# Reading side-chain swaps in a minibinder for BTBD19

Target, from human BTB/POZ domain-containing protein 19 (BTBD19): MEPLGLVVHGKAEPFSAALRSLVNNPRYSDVCFVVGQERQEVFAHRCLLACRCNFFQRLLGTEPGPGVPSPVVLSTVPTEAFLAVLEFLYTNSVKLYRHSVLEVLTAAVEYGLEELRELCLQFVVKVLDVDLVCEALQVAVTFGLGQLQERCVAFIEAHSQEALRTRGFLELSAAALLPLLRSDKLCVDEAELVRAARSWARVGAAVLERPVAEVAAPVVKELRLALLAPAELSALEEQNRQEPLIPVEQIVEAWKCHALRRGDEARGAPCRRRRGTLPREHHRFLDLSFK

Starting binder, 81 residues: SKTVMIRIFAWRHSPEEIIRYAWEEAREYAEEGYEVFILIYGGTEEELRRILEALKELLEKAGLKVRVEVEDGYIWIEARE

Predicted structure:
């Protein structure tokens, strides 16, 4: 039997405060980061980084150079987010803010900081709003954060019209837009959704230097064109002639649904009305609930 | 040794813009003796493949030793002398 002993603990706040005093402090530092577009210098201590974070252990290696600390450039991480990561590594605590939490979350994922990632996720969910949700969705899809993705999609479903008008929506990747377009729960009329998709594709076309149709190709099949009224389909055809968005074959399939009066799931295009929208006269032959 | 990590979100830029930016930054730092790490997130598998092939070719032509890792949804490029 081991000798009897008792673990005792000093006060946490003075200990944490002492370590916090070393954040971005050149005293005893042996590494210098240059972060963000401003190329801000941030001093750090290899022992704390390496013991708390495998990413930094691999990035920095085991041997500091003699003399002056070797620079490590982190080109696009904002200084505020990087300092938050350091504070967490040094003190096991950090104050999170709505304006920076997505960048802190991104860094936590990149650096493999699982606990900080979870703390950031909890905070993002608490501060989620219309102006943040699409950027949060993009982060969730980019890094495979399933719970955050589900919360963002649910939020957008509840605030569909507002969310689709945000700059964050226009800046979504195709991969992030797909879960939205697949949702039966969007409270947006399909004609409005087609217009939102065109606006999204135009922004993507300008940014990616590609035709609108190429940008839209990964997502357009999720648009439920059979739900459009014949006048709306006709208008879409004219718009498509001027600025191609949707393959002609998809428009033809929508016309066939109207002409044959069939809501047949075997045709491969979703015909189901989005739950938050009102039924329209031309939907009655498409709605499977009447079978 | 010196290290630089360049992070790029692919959906915010054209593949051609990404290649140009990453190449110019990597070349400049490598000329100053840095070991260069490039992380590119997002984009389609085809876009990432195009970017990877172009950057690897440019970096190797510049005389750098290139190691690449391809993961689901991102690429990691390491270049050094």
């Amino acid at each position: 039997m081991e000798p009897l002993g008792l673990v005792v603990h000093g006060k946490a706040e003075p200990f944490s405060a002492a370590l916090r005093s070393l954040v971005n402090n050149p005293r005893y530092s042996d590494v210098c980061f240059v972060v963000g577009q401003e190329r801000q210098e941030v001093f750090a201590h290899r022992c704390l980084l390496a013991c708390r974070c495998n990413f930094f252990q691999r990035l920095l290696g085991t041997e500091p150079g003699p003399g002056v600390p070797s620079p490590v450039v982190l080109s696009t991480v904002p200084t505020e987010a990087f300092l938050a990561v350091l504070e967490f590594l040094y003190t096991n605590s950090v104050k999170l803010y709505r304006h920076s939490v997505l960048e802190v979350l991104t860094a936590a994922v990149e650096y493999g900081l699982e606990e900080l990632r979870e703390l950031c996720l909890q905070f993002v969910v608490k501060v989620l709003d219309v102006d943040l949700v699409c950027e949060a969705l993009q982060v969730a899809v980019t890094f495979g954060l399933g719970q955050l993705q589900e919360r963002c999609v649910a939020f957008i479903e509840a605030h569909s019209q507002e969310a689709l008008r945000t700059r964050g929506f226009l800046e979504l990747s195709a991969a992030a837009l797909l879960p939205l377009l697949r949702s039966d729960k969007l409270c947006v009329d399909e004609a409005e959704l087609v217009r939102a998709a065109r606006s999204w594709a135009r922004v993507g076309a300008a940014v990616l230097e590609r035709p609108v149709a190429e940008v839209a190709a990964p997502v357009v099949k999720e648009l439920r064109l059979a739900l459009l009224a014949p006048a709306e389909l006709s208008a879409l055809e004219e718009q498509n002639r001027q600025e191609p968005l949707i393959p002609v074959e998809q428009i033809v399939e929508a016309w066939k649904c109207h002409a044959l009066r069939r809501g047949d799931e075997a045709r491969g295009a979703p015909c189901r009305r989005r739950r938050g929208t009102l039924p329209r006269e031309h939907h009655r032959f498409l709605d499977l609930s009447f079978k | 040794s010196k290290t630089v990590m360049i992070r790029i979100f692919a959906w915010r830029h054209s593949p051609e813009e990404i290649i140009r930016y990453a190449w110019e930054e990597a070349r400049e730092y490598a000329e100053e003796g840095y070991e260069v790490f490039i992380l590119i997130y997002g984009g389609t598998e085809e876009e990432l493949r195009r970017i990877l092939e172009a950057l690897k070719e440019l970096l190797e032509k510049a005389g750098l030793k290139v190691r690449v890792e391809v993961e689901d949804g991102y690429i990691w490029i390491e270049a050094r002398e």

The binder's first strand pairs with the target backbone around Val73. Binder Met5, Phe37 and Trp76 cover a hydrophobic patch formed by target Phe55, Leu59 and Leu74, while binder Arg7 and Tyr41 meet target Glu110.

Every structure and effect described here is computed, not measured. Each mutant is compared with the baseline, the best design so far, and all swaps are in the binder.

## Met5Phe and Phe37Trp

Problem: Should Met5Phe with Phe37Trp be considered a gain-of-binding mutant?

Solution: No, predicted binding is about the same, so the baseline stays. Binder Phe5 adds contact with target Leu59, but position 37, on the second strand, loses its hold there. The changes may offset each other.

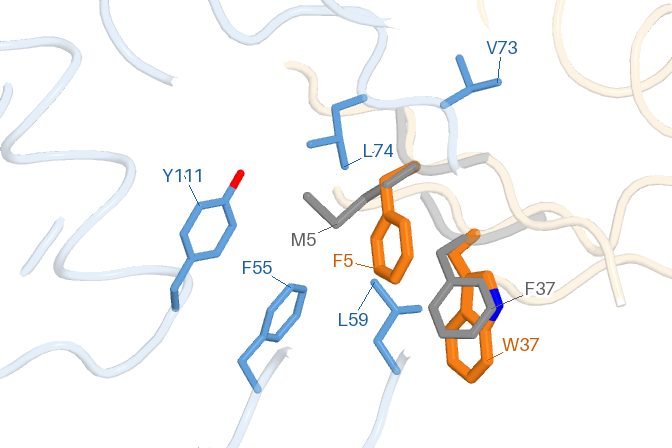
Met5Phe and Phe37Trp, with old side chains gray and new ones orange, beside target Phe55, Leu59 and Leu74 in blue. Dashes in these pictures mark polar contacts in a single prediction; the text counts only contacts that most of the models share.

## Lys2Phe and Tyr41His

Problem: Does the Lys2Phe, Tyr41His mutant lose affinity?

Solution: No, modelled affinity is preserved, and neither swap is kept. Binder Phe2 rests against target Ser70 as well as Pro71. Binder His41 retains tyrosine's packing against target Glu110 and Phe143 and hydrogen-bonds to the glutamate, suggesting that a smaller polar ring can serve.

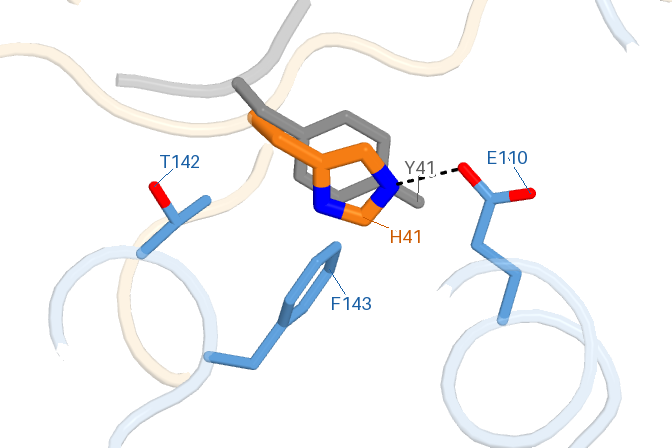
Tyr41His beside target Glu110, Thr142 and Phe143.

## His13Phe and Phe37Trp

Problem: Is His13Phe with Phe37Trp positive, negative or null for affinity?

Solution: Strongly positive in the prediction, and this becomes the baseline. Binder Phe37 reached only target Leu59, whereas the broader tryptophan spans Phe55, Arg58 and Leu59. Its earlier lack of contact may reflect competition with binder Phe5. Binder loop position 13 only grazes the target, before and after.

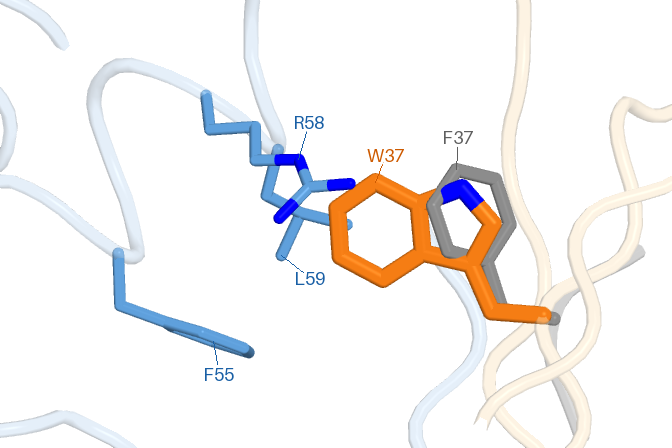
Phe37Trp beside target Phe55, Arg58 and Leu59.

## Phe13His

Problem: Does the reversal Phe13His count as a gain of binding?

Solution: No, it is predicted to be neutral, and Phe13 stays. Either ring merely brushes target Leu208. This mutant differs from the start only by Phe37Trp, so that swap accounts for the large gain.

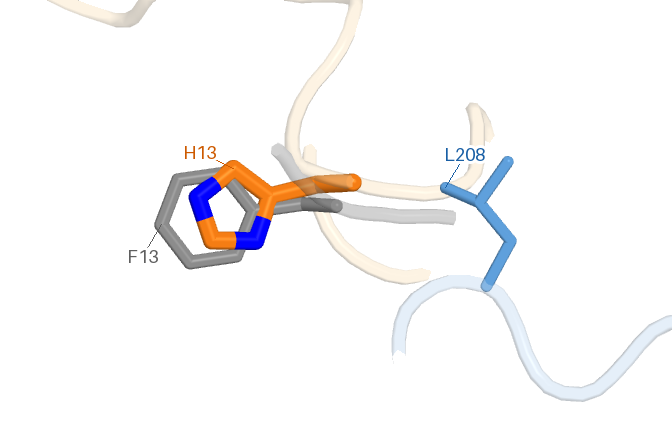
Phe13His beside target Leu208.

## Thr3Ile and Phe13His

Problem: Does combining Thr3Ile and Phe13His cost affinity?

Solution: No, computed affinity holds, leaving the baseline unchanged. Like threonine, isoleucine is beta-branched and suits a strand. It keeps both the contact with target Leu59 and the backbone pairing with Val73, while binder His13 remains peripheral.

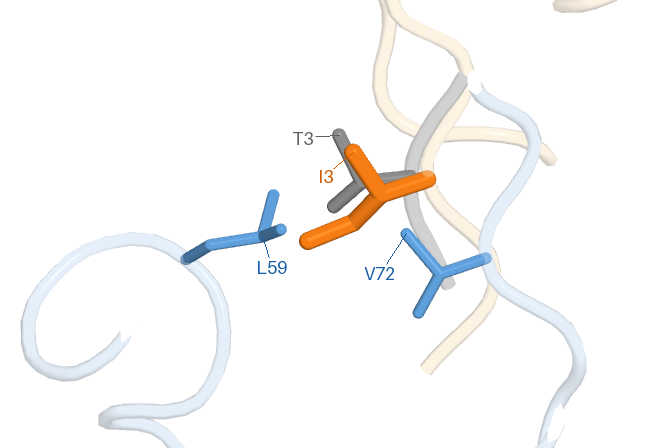
Thr3Ile beside target Leu59 and Val72.

## Thr3Phe and Met5Phe

Problem: How would you rate Thr3Phe with Met5Phe for affinity: positive, negative or null?

Solution: Negative, by prediction, and both are dropped. Binder Phe3 adds contact with target Val72, but binder positions 5 and 37 both lose target Phe55. Two new rings on one strand face may crowd the patch.

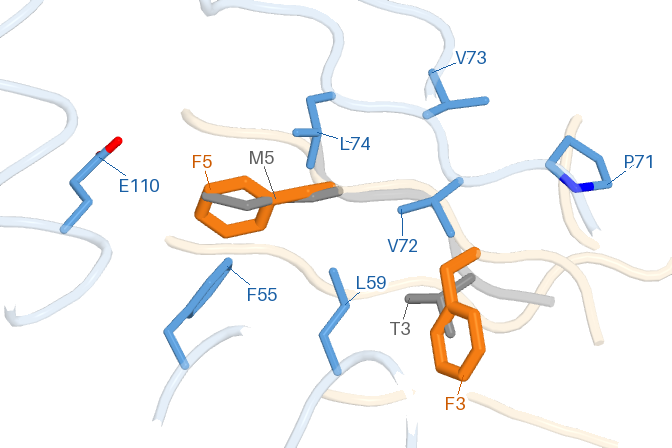
Thr3Phe and Met5Phe beside target Phe55, Leu59, Val72 and Leu74.

## Thr3Tyr

Problem: Should Thr3Tyr be considered a gain-of-binding swap?

Solution: No, it is expected to lose binding, so Thr3 stays. Tyrosine keeps threonine's contacts, yet binder Met5 loses target Phe55 and binder Trp37 loses target Arg58. A large ring here seems to disturb its neighbours in a way that isoleucine does not.

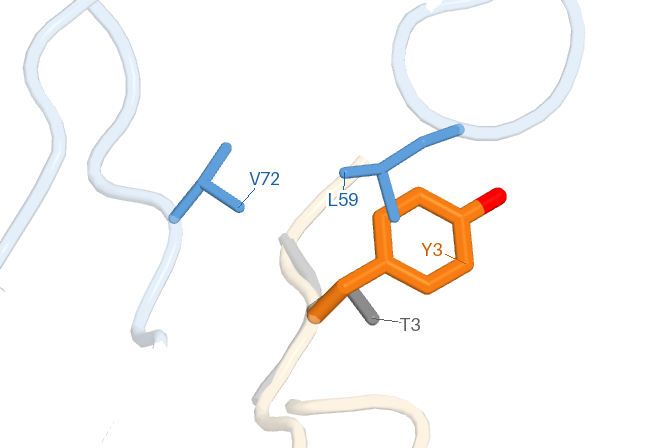
Thr3Tyr beside target Leu59 and Val72.

## Glu17Arg, Tyr21Trp and Val70Ile

Problem: Does the Glu17Arg, Tyr21Trp, Val70Ile mutant lose affinity?

Solution: No, it gains predicted affinity, and all three swaps enter the baseline. On the binder's first helix, Glu17 sat near target Glu209, a like charge; arginine forms a salt bridge instead. That is the likeliest cause, since binder positions 21 and 70 make no lasting target contact, though no swap is tested alone.

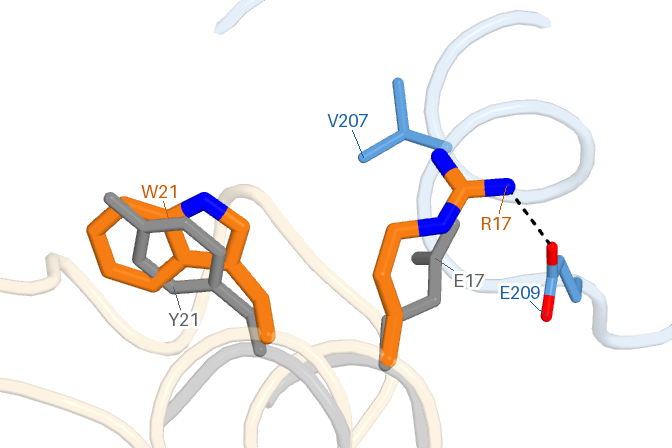
Glu17Arg and Tyr21Trp with target Val207 and Glu209.

## Lys2Thr and Met5Phe

Problem: Is Lys2Thr with Met5Phe positive, negative or null for affinity?

Solution: Null, as modelled, so the baseline stands. Binder position 2 shifts from target Pro71 to Ser70. Binder Phe5 repeats methionine's contacts with target Phe55 and Leu74, apparently adding little.

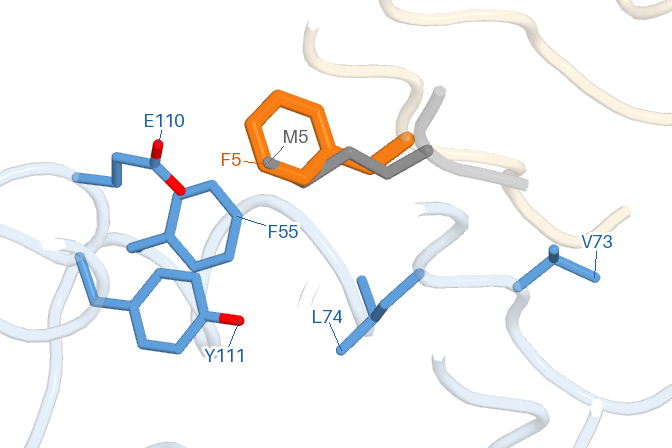
Met5Phe beside target Phe55, Val73 and Leu74.

## Lys2Thr and Trp76Tyr

Problem: Is Lys2Thr with Trp76Tyr a gain-of-binding mutant?

Solution: Yes, predicted binding improves, and both are carried forward. Where lysine touched target Pro71, binder Thr2 lies against target Ser70 and Val72 and hydrogen-bonds to the Ser70 backbone. Binder Tyr34 gains contacts alongside it. On the binder's fourth strand, position 76 gives up target Arg58. Threonine's bond may help, but Lys2Thr brought no gain with Met5Phe, so the smaller Tyr76 may matter too.

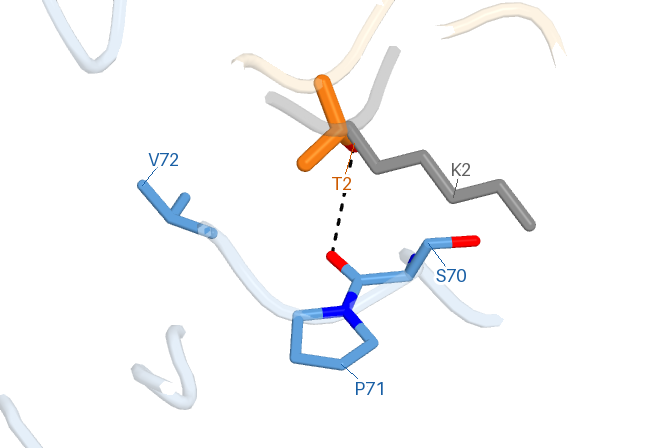
Lys2Thr beside target Ser70, Pro71 and Val72.

## Thr2Glu and Tyr74Thr

Problem: Does the Thr2Glu, Tyr74Thr mutant lose affinity?

Solution: Yes, computed affinity falls, and neither swap is kept. Binder Glu2 gains a salt bridge with target Arg46 but loses the hydrogen bond to the Ser70 backbone. This may be a poor trade. Alternatively, binder position 74, which has no stable target contact in either form, may act through the fold.

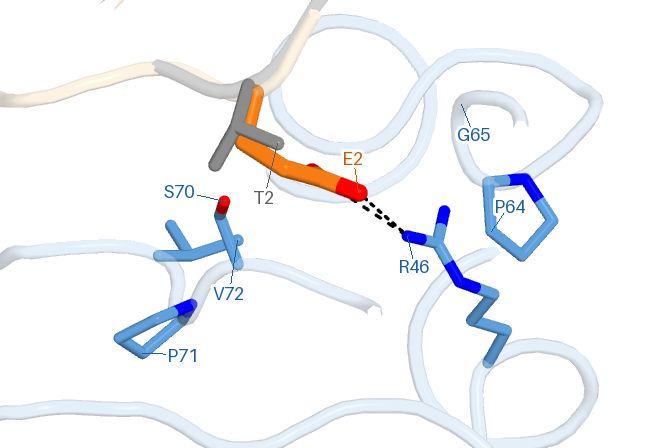
Thr2Glu beside target Arg46, Ser70 and Val72.

## Phe13His and Leu39Arg

Problem: Would you rate Phe13His with Leu39Arg positive, negative or null for affinity?

Solution: Null is the prediction, and the baseline remains. Unlike leucine, binder Arg39 reaches the backbone of target Glu110 with a hydrogen bond. However, binder Trp37 loses target Phe55 and binder Thr2 loses its hydrogen bond, perhaps cancelling any benefit. Binder His13 again only skims the surface.

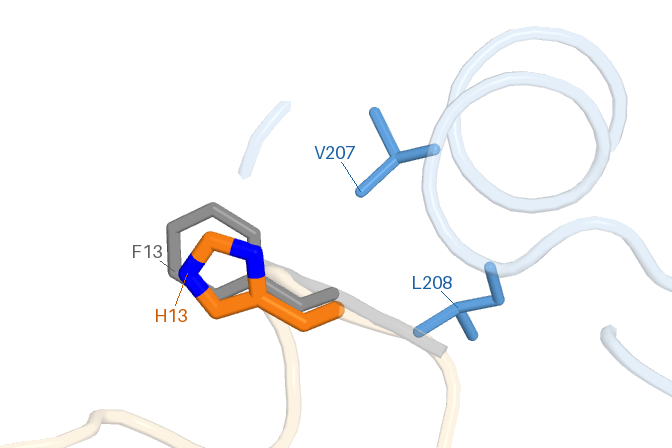
Phe13His beside target Val207 and Leu208.

## Met5Phe and Phe9Trp

Problem: Should Met5Phe with Phe9Trp count as a gain of binding?

Solution: No, modelled binding is about level, and neither is adopted. On the binder's first strand, Trp9 settles against target Thr106, Thr142 and Phe143, which phenylalanine scarcely reached. Binder Phe5 trades target Phe55 for Glu110. Added packing in one place need not improve the whole interface.

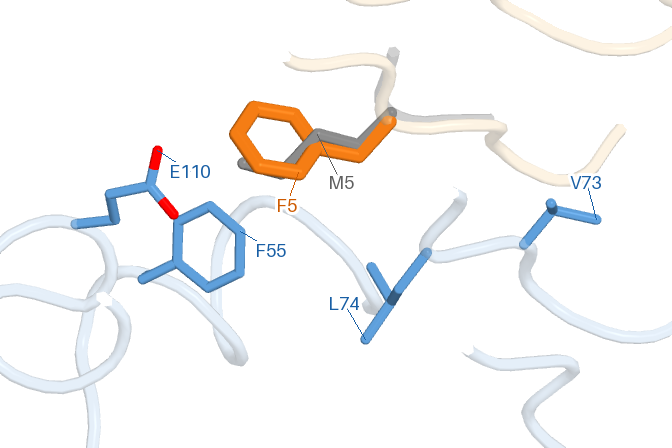
Met5Phe with target Phe55, Leu74 and Glu110.

## Tyr41Arg

Problem: Does the Tyr41Arg mutant lose affinity?

Solution: Yes, predicted affinity drops sharply, so Tyr41 stays. This second-strand tyrosine hydrogen-bonds to target Glu110 and lies against Thr142 and Phe143. Arginine might seem a natural partner for glutamate, but the mutant cannot be placed reliably on the target, so its contacts are unknown. Since histidine was tolerated, the site probably favors a ring.

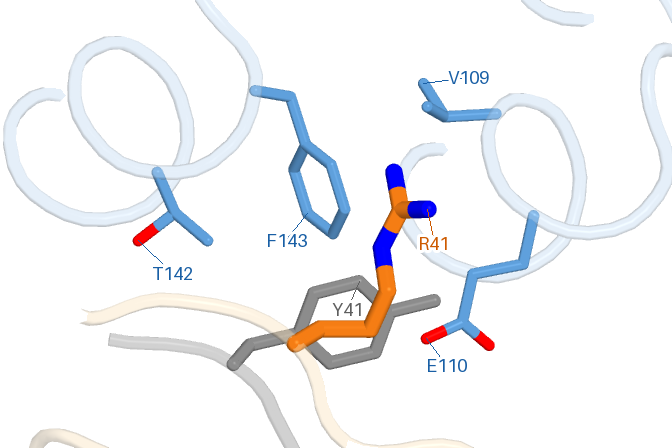
Tyr41Arg with target Glu110, Thr142 and Phe143.

## What this target wants

The best design overall: STTVMIRIFAWRFSPERIIRWAWEEAREYAEEGYEVWILIYGGTEEELRRILEALKELLEKAGLKVRVEIEDGYIYIEARE

It carries Lys2Thr, His13Phe, Glu17Arg, Tyr21Trp, Phe37Trp, Val70Ile and Trp76Tyr. Its interface is confidently modelled, and its predicted binding is far better than the start's.

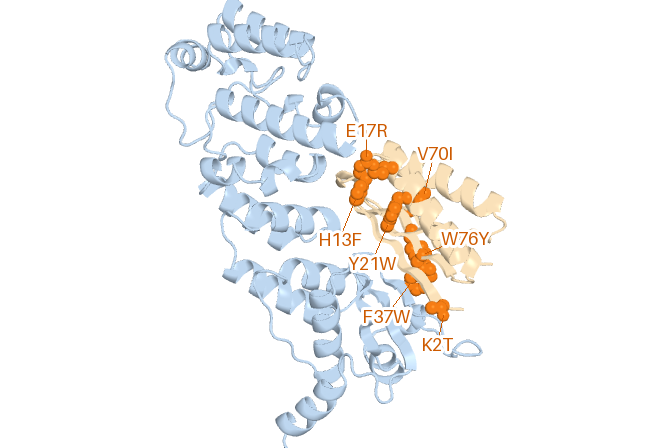
The final complex, with the target pale blue, the binder pale orange and side chains that differ from the start as orange spheres.

The predictions favor a first strand paired with target Val73 and Ser75, carrying a small hydrogen-bonding residue at binder position 2, a beta-branched one at 3 and methionine at 5, where phenylalanine shows no advantage. The clearest gain comes from binder Trp37 across target Phe55, Arg58 and Leu59. Binder Arg7 and a polar ring at 41 suit the area around target Glu110, and a positive charge at binder 17 appears to suit target Glu209.

In the binder, the predictions argue against large aromatic rings at 3 and arginine at 41 and, less certainly, against glutamate at 17 or at 2.